Researcher: The target is a DUF4325 domain-containing protein from Gammaproteobacteria, and its site is made of several loops and the helices beside them. The binder is a 94-residue minibinder.

Target sequence: MSNHMFDLKVTDFTKYPGPRYKVLGPNSGEEFREQYLIDALKSNSEVSVNLDGVLGYGSSFLEEIFGGIVRAMPTHPASMHPSGDKIIKYDFITLDMINFIKNNLVSNDDPSVIKEINSYITRQIKELGGN

Starting binder sequence: GSGLGYAFLDENGKVIMKLSRSGSLIKAQFFDPDGVLFDTHRITESNLKEFLKETLKALKIDESSVDIDETVKNVKEAPDDESGIKYKFVLVKQ

In silico complex, binder last:
Amino acid sequence: MSNHMFDLKVTDFTKYPGPRYKVLGPNSGEEFREQYLIDALKSNSEVSVNLDGVLGYGSSFLEEIFGGIVRAMPTHPASMHPSGDKIIKYDFITLDMINFIKNNLVSNDDPSVIKEINSYITRQIKELGGN
Amino acid sequence: GSGLGYAFLDENGKVIMKLSRSGSLIKAQFFDPDGVLFDTHRITESNLKEFLKETLKALKIDESSVDIDETVKNVKEAPDDESGIKYKFVLVKQ
């Protein structure tokens, strides 16, 4: 059986990444996570997120995707967004899947964004093990 | 050079956005009406002009109130963003 990595391109969602949440405006990190990243992870344990081709990323957009996907693990202690809405949990998300994303990000346009994303993922992973 | 960061002020004189150099990239910082930073974007020099145009549109700012070419040129020429950064203040029209 061949090993297949799924290439998920942010530019297929938008060239103009937007705010953190859907309620704040279009092209949100929440929208990308829920409609693109979750969908990819349902069918693929190995997902590479390609960050090239967009005009620029907001920190809130990136944190909602990559911090948010860790918070969506059933074992993550966070249950509520700062807004008071409940965090949707997905039983199929594993730490191995999260680590694969972390280690296989593609960002040739701005390699420093990889360090930023890794910090968001690592911070949320610590909540899994620190509690 | 003598490039500067840019701070964009609404009609009430409150900063809504700042542009500054951060290493090889341009940083755009966005502020709420209470003056609290709520988002930071990192932009390549090559994308700065298009980013600025889209951002003005999203903020409903009249493009004629901003000299886009001058802004892009001066921000690209600015020294790295450290303490004591000097900003040109631009009153925008919404």

How do they meet?

Modeller: All structures and binding effects here are computed predictions, not measurements. The binder's fourth strand, from Asp39 to Arg42, runs along target residues Tyr57 to Ser60. Its first helix lies against target Tyr16, Val54 and Leu55, while binder Leu25 rests on target Asp110. Each variant is compared with the working design, meaning the best so far.

Researcher: What does A58V do in the binder's first helix?

Modeller: It is predicted to improve binding. Alanine has no consistent contact with the target, whereas valine reaches target Tyr16, probably because its extra methyl groups bridge the gap to the ring. A58V enters the working design.

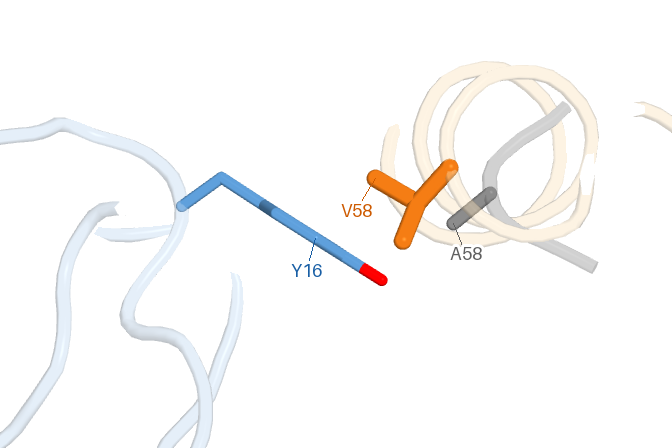
A58V beside target Tyr16, with the old side chain gray, the new one orange and the target blue. The close-ups each come from a single predicted structure, whose polar contacts are dashed; the discussion ignores those that don't recur across predictions.

Researcher: And H41W, on the fourth strand?

Modeller: Predicted binding is essentially unchanged, so histidine stays. It lies against target Tyr57 and Gly58 and hydrogen-bonds to the Gly58 backbone. Tryptophan also covers target Pro17 and Gly56 but lacks that bond, and the effects may cancel.

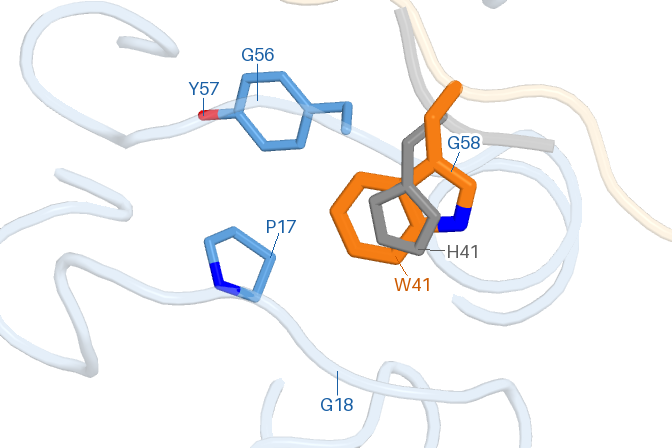
H41W with target Pro17, Gly18 and Gly56 to Gly58.

Researcher: What about H41F together with S46K in the helix?

Modeller: The modelled interaction gets much stronger, and both are carried forward. Phenylalanine keeps the packing against target Tyr57 and Gly58 without histidine's hydrogen bond. Binder Arg42 gains a salt bridge to target Asp110 and a hydrogen bond to target Ser112, while binder Asn47 loses its bond to the target's Leu55 backbone. Neither serine nor lysine at 46 makes a lasting contact. A nonpolar ring may suit this glycine-rich loop, but the pair's effects cannot be separated.

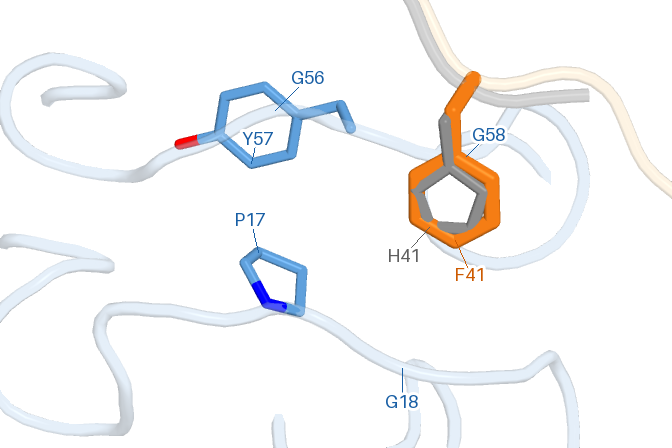
H41F with target Pro17, Gly18 and Gly56 to Gly58.

Researcher: How do the strand neighbours T40F and F41L fare together?

Modeller: This variant is predicted to bind far more weakly. In the working design, Thr40 pairs backbone to backbone with target Ser59, next to the packing made by Phe41. The variant cannot be placed reliably on the target, so either the added bulk at 40 or the missing ring at 41 could be responsible.

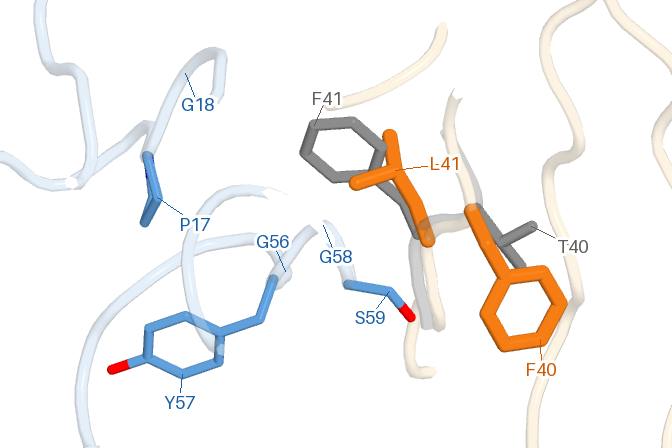
T40F and F41L, overlaid on the working design's pose, with target Pro17, Gly18 and Gly56 to Ser59.

Researcher: What happens with T55W in the helix?

Modeller: The modelled interaction gets weaker. Threonine hydrogen-bonds to target Tyr16, which tryptophan only grazes, and binder Val58 loses its contact with that tyrosine. Binder Asn47 regains its bond to the target's Leu55 backbone, apparently too little to offset a poorer fit around Tyr16.

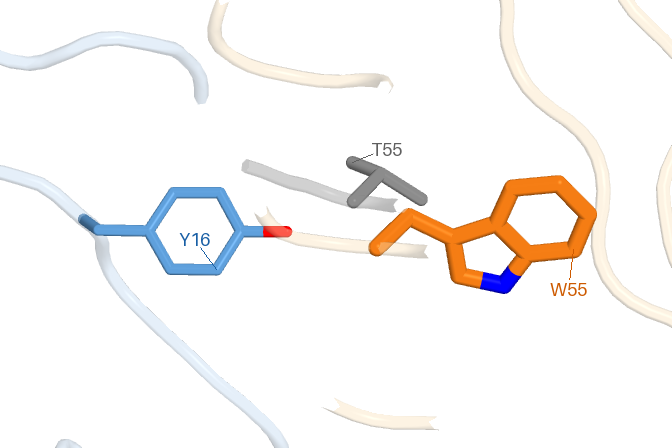
T55W beside target Tyr16.

Researcher: And D39E on the strand?

Modeller: It is predicted to impair binding severely. Aspartate hydrogen-bonds to the backbone of target Ser59 and Ser60 and to the Ser60 side chain. Glutamate keeps those bonds and touches target Gly58, and binder Lys46 gains a salt bridge to target Asp109. These contacts don't explain the loss, though the longer side chain may have to fit under strain.

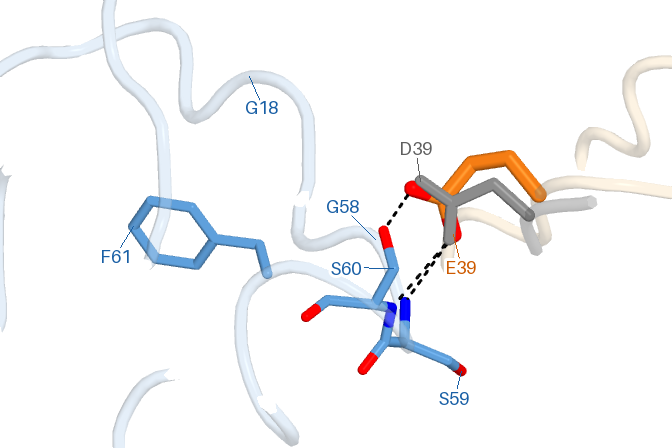
D39E with target Gly18 and Gly58 to Phe61.

Researcher: What comes of N47S with E50Q, both in the helix?

Modeller: The pair is predicted to bind more weakly. Both positions still lean on target Leu55, but serine lacks asparagine's hydrogen bond to the target's Val54 backbone, perhaps because it is too short. Removing the charge at binder position 50 could also contribute.

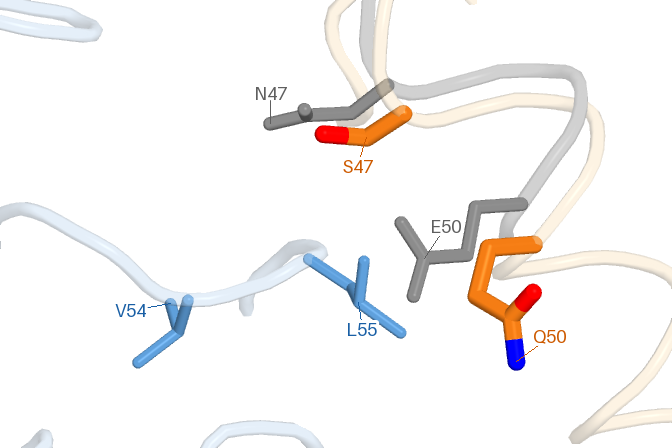
N47S and E50Q with target Val54 and Leu55.

Researcher: Suppose F41W is combined with T55K?

Modeller: Modelled binding gets weaker. Tryptophan again extends to target Pro17 and Gly56, but lysine loses threonine's bond to target Tyr16, and binder Phe51 and Val58 both come off that ring. Binder Glu50 gains a hydrogen bond to it, Asp39 gains one to target Ser59, and Asn47 switches its backbone partner from target Val54 to Leu55. The lost packing around Tyr16 may outweigh the gains, though neither substitution is isolated.

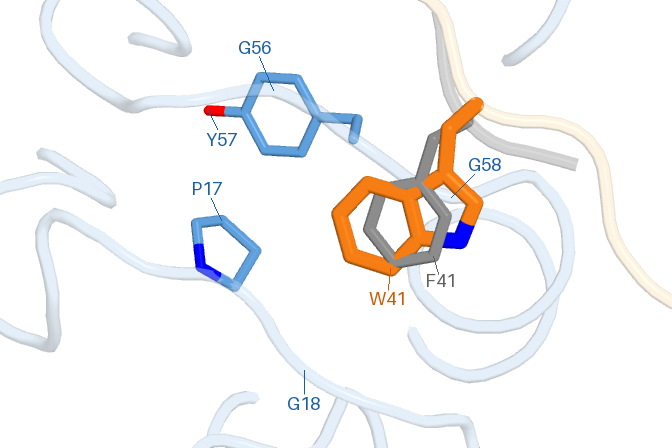
F41W with target Pro17, Gly18 and Gly56 to Gly58.

Researcher: What does F41T do alone?

Modeller: It is predicted to impair binding. Threonine still touches target Tyr57 and Gly58 and adds Gly56, while binder Asp39 picks up contacts with target Gly58 and Ser59. Touching more residues need not mean fitting better: a small polar side chain probably cannot replace the broad, flat face of phenylalanine.

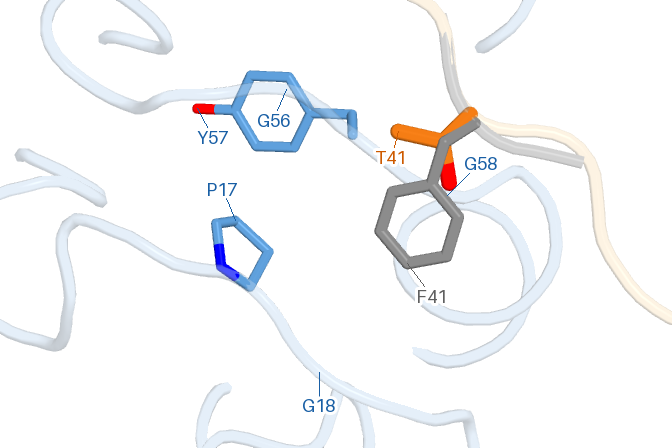
F41T with target Pro17, Gly18 and Gly56 to Gly58.

Researcher: How about D39L?

Modeller: The modelled interaction becomes much weaker, with no dependable bound arrangement. Leucine resembles aspartate in shape, but its side chain cannot accept hydrogen bonds from target Ser59 and Ser60, which suggests that polar chemistry matters here.

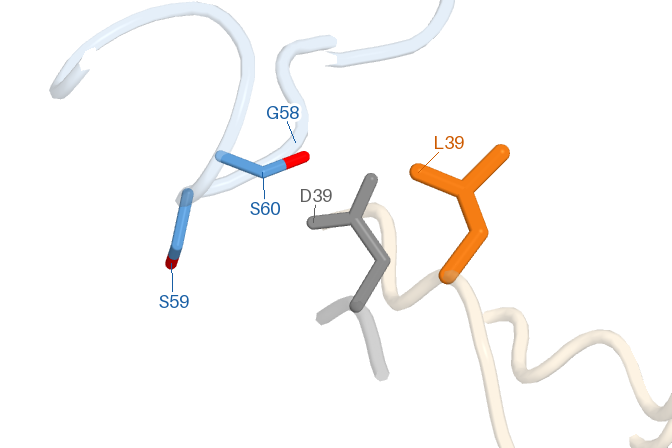
D39L with target Gly58, Ser59 and Ser60.

Researcher: And F51N with E54F, in the helix?

Modeller: Together they are predicted to impair binding greatly. Binder Phe51 sits against target Tyr16 and Leu55, whereas asparagine only brushes target Leu55 and Gly56. Phenylalanine at 54 contacts Tyr16 as glutamate does, but binder Val58 no longer reaches it. A ring at 54 seems unable to replace one at 51, although either substitution could contribute to the loss.

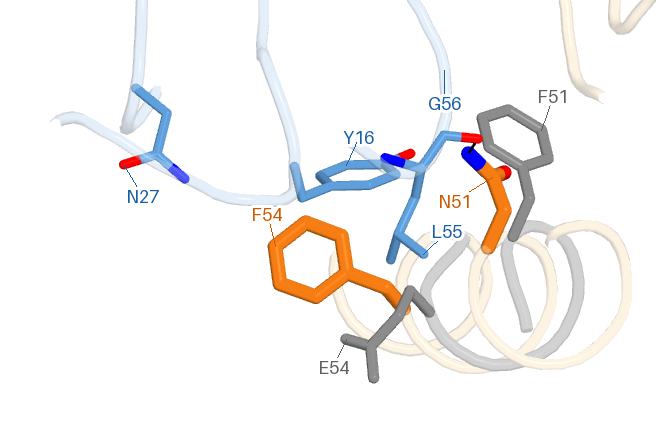
F51N and E54F with target Tyr16, Asn27, Leu55 and Gly56.

Researcher: What if F41Q accompanies T55K?

Modeller: That variant is expected to bind far more weakly, and its placement is uncertain. It gives up the ring that meets target Tyr57 and Gly58 and the threonine that bonds to target Tyr16. The F41W variant also carries T55K and loses less, so position 41 appears to prefer an aromatic ring to a flexible amide.

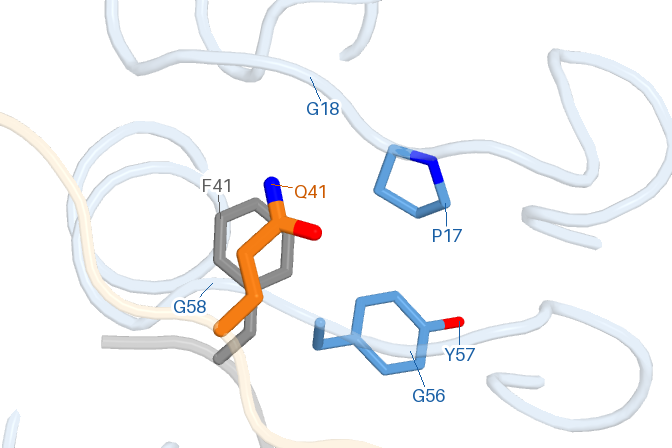
F41Q with target Pro17, Gly18 and Gly56 to Gly58.

Researcher: What about R42H on the strand with F51V in the helix?

Modeller: The computed interaction gets much weaker, and no trustworthy complex emerges. Binder Arg42 forms salt bridges with target Asp110 and Glu116, which a shorter, mostly neutral histidine is unlikely to keep. Valine offers less surface than phenylalanine to target Tyr16 and Leu55. Either substitution, or both, could be the cause.

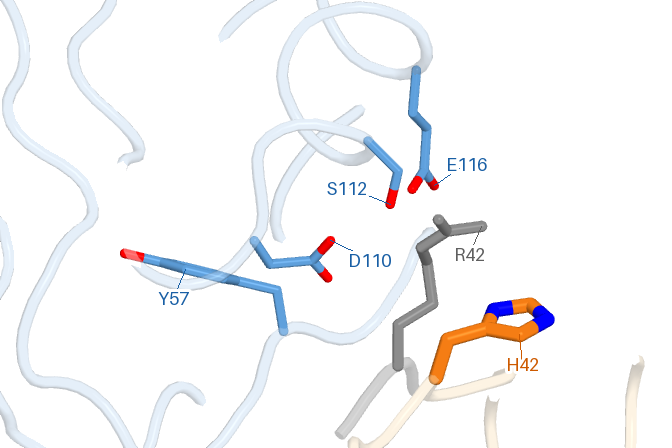
R42H with target Tyr57, Asp110, Ser112 and Glu116.

Researcher: And R42I by itself?

Modeller: It is predicted to bind more weakly. Isoleucine keeps the backbone pairing with target Tyr57 but loses the salt bridges and the hydrogen bond to target Ser112. Binder Asp39 adds a bond to target Ser59, which apparently cannot make up for losing a positive charge beside this acidic patch.

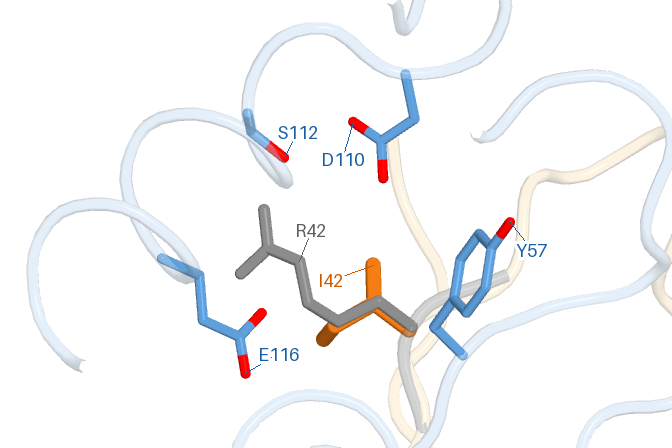
R42I with target Tyr57, Asp110, Ser112 and Glu116.

Researcher: What is the effect of D39K?

Modeller: Predicted binding is far weaker, and the binder has no well-defined position on the target. Aspartate accepts hydrogen bonds from the backbone of target Ser59 and Ser60. Lysine is a long, positively charged donor, presumably a poor partner for those backbone NH groups.

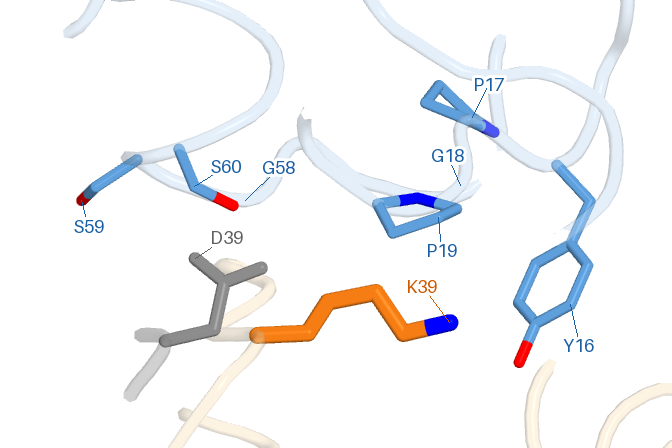
D39K with target Tyr16 to Pro19 and Gly58 to Ser60.

Researcher: How does T44I fare, in the loop between strand and helix?

Modeller: The modelled interaction gets stronger. Threonine scarcely reaches target Asp109, while isoleucine settles against it, and binder Arg42 now also lies against target Tyr57 and Val113. The larger side chain may fill space at this edge and help seat the arginine. T44I joins A58V, H41F and S46K in the working design.

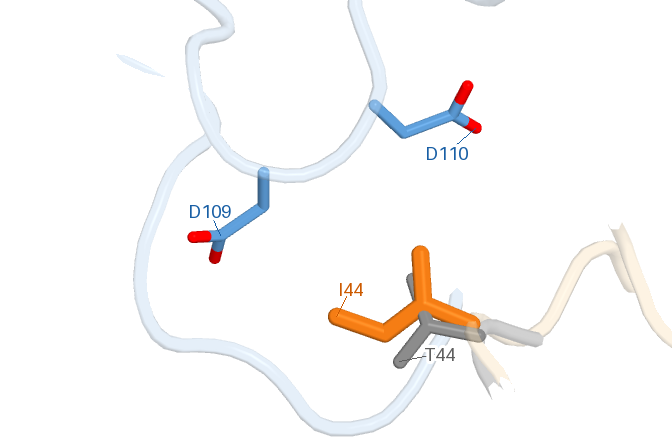
T44I with target Asp109 and Asp110.

Researcher: What does D39E do on this background?

Modeller: It is predicted to impair binding here too, though less severely. Glutamate retains aspartate's bonds to target Ser59 and Ser60 and touches target Gly58, and binder Phe41 adds contact with target Gly56. Again the contacts leave the loss unexplained, but side-chain length seems to matter even when charge is conserved.

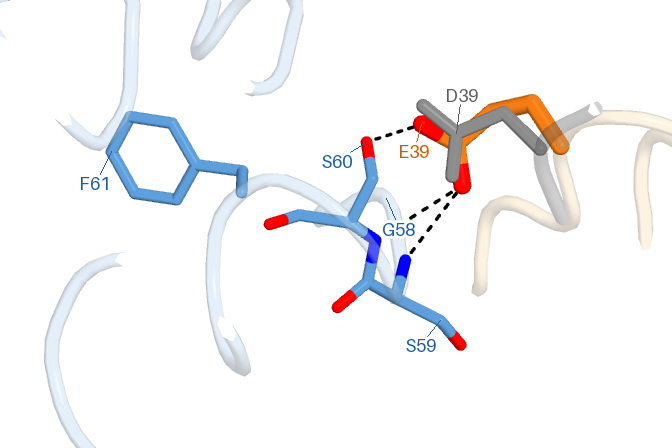
D39E with target Gly58 to Phe61.

Researcher: And T40I on the strand?

Modeller: The modelled interaction stays about the same, so the working design keeps threonine. Both residues bond to target Ser59 through their own backbone, which probably explains why one beta-branched side chain can stand in for another.

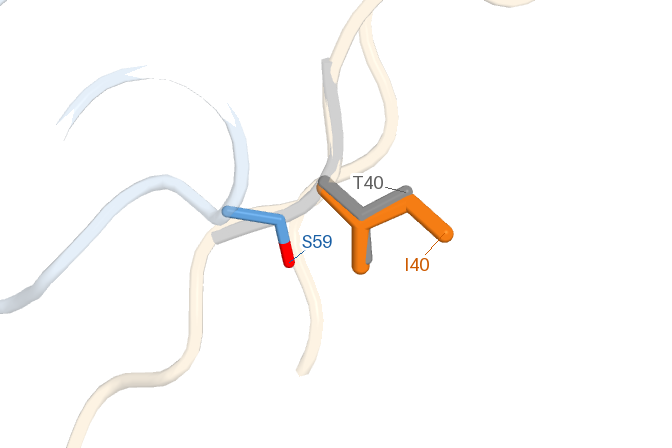
T40I beside target Ser59.

Researcher: What happens with R42P?

Modeller: It is predicted to bind much more weakly, with no credible docked structure. Proline lacks arginine's charge and reach toward target Asp110, Ser112, Val113 and Glu116. It also has no backbone NH and tends to distort strands, so it probably disrupts the pairing with target Tyr57 that isoleucine preserves.

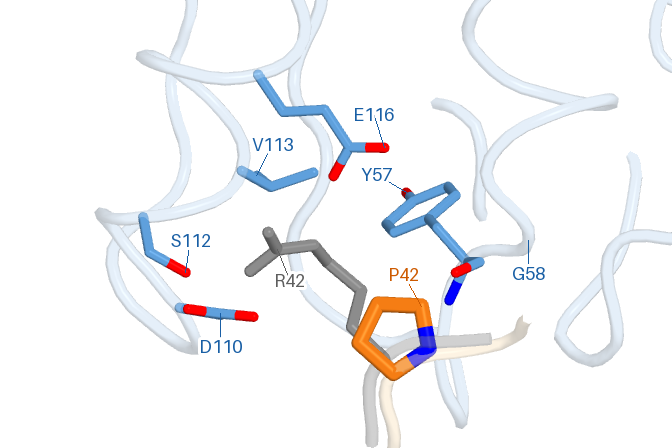
R42P with target Tyr57, Gly58, Asp110, Ser112, Val113 and Glu116.

Researcher: Which design is best overall?

Modeller: The one carrying H41F, T44I, S46K and A58V. It is predicted to bind far more tightly than the starting design, and its interface is modelled with confidence.

Its sequence: GSGLGYAFLDENGKVIMKLSRSGSLIKAQFFDPDGVLFDTFRIIEKNLKEFLKETLKVLKIDESSVDIDETVKNVKEAPDDESGIKYKFVLVKQ

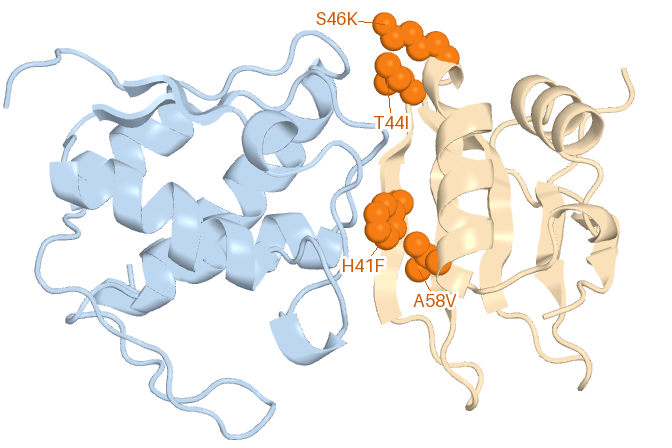
The whole final complex, with the target pale blue, the binder pale orange and side chains that differ from the start as orange spheres.

Researcher: What does this target want from a binder?

Modeller: The predictions favor a strand whose backbone, at binder positions 40 and 42, pairs with target Ser59 and Tyr57. On it they favor a short carboxylate, Asp39, for target Ser59 and Ser60; a flat nonpolar ring, Phe41, over target Tyr57 and Gly58; and a long cation, Arg42, for target Asp110 and Glu116. Position 40 accepts threonine or isoleucine, and loop position 44 prefers isoleucine against target Asp109.

On the binder's helix, they favor surrounding target Tyr16 with nonpolar Phe51 and Val58 and the small hydroxyl-bearing Thr55, while Asn47 bonds to the target backbone at Val54 and Leu55. The contribution of binder Lys46 remains unresolved.

The predictions disfavor a longer, nonpolar or positive residue at 39, threonine at 41, isoleucine or especially proline at 42, and tryptophan at 55. Shrinking Phe51 or Asn47, or placing lysine at 55, also looks unfavorable, though that evidence comes only from paired substitutions.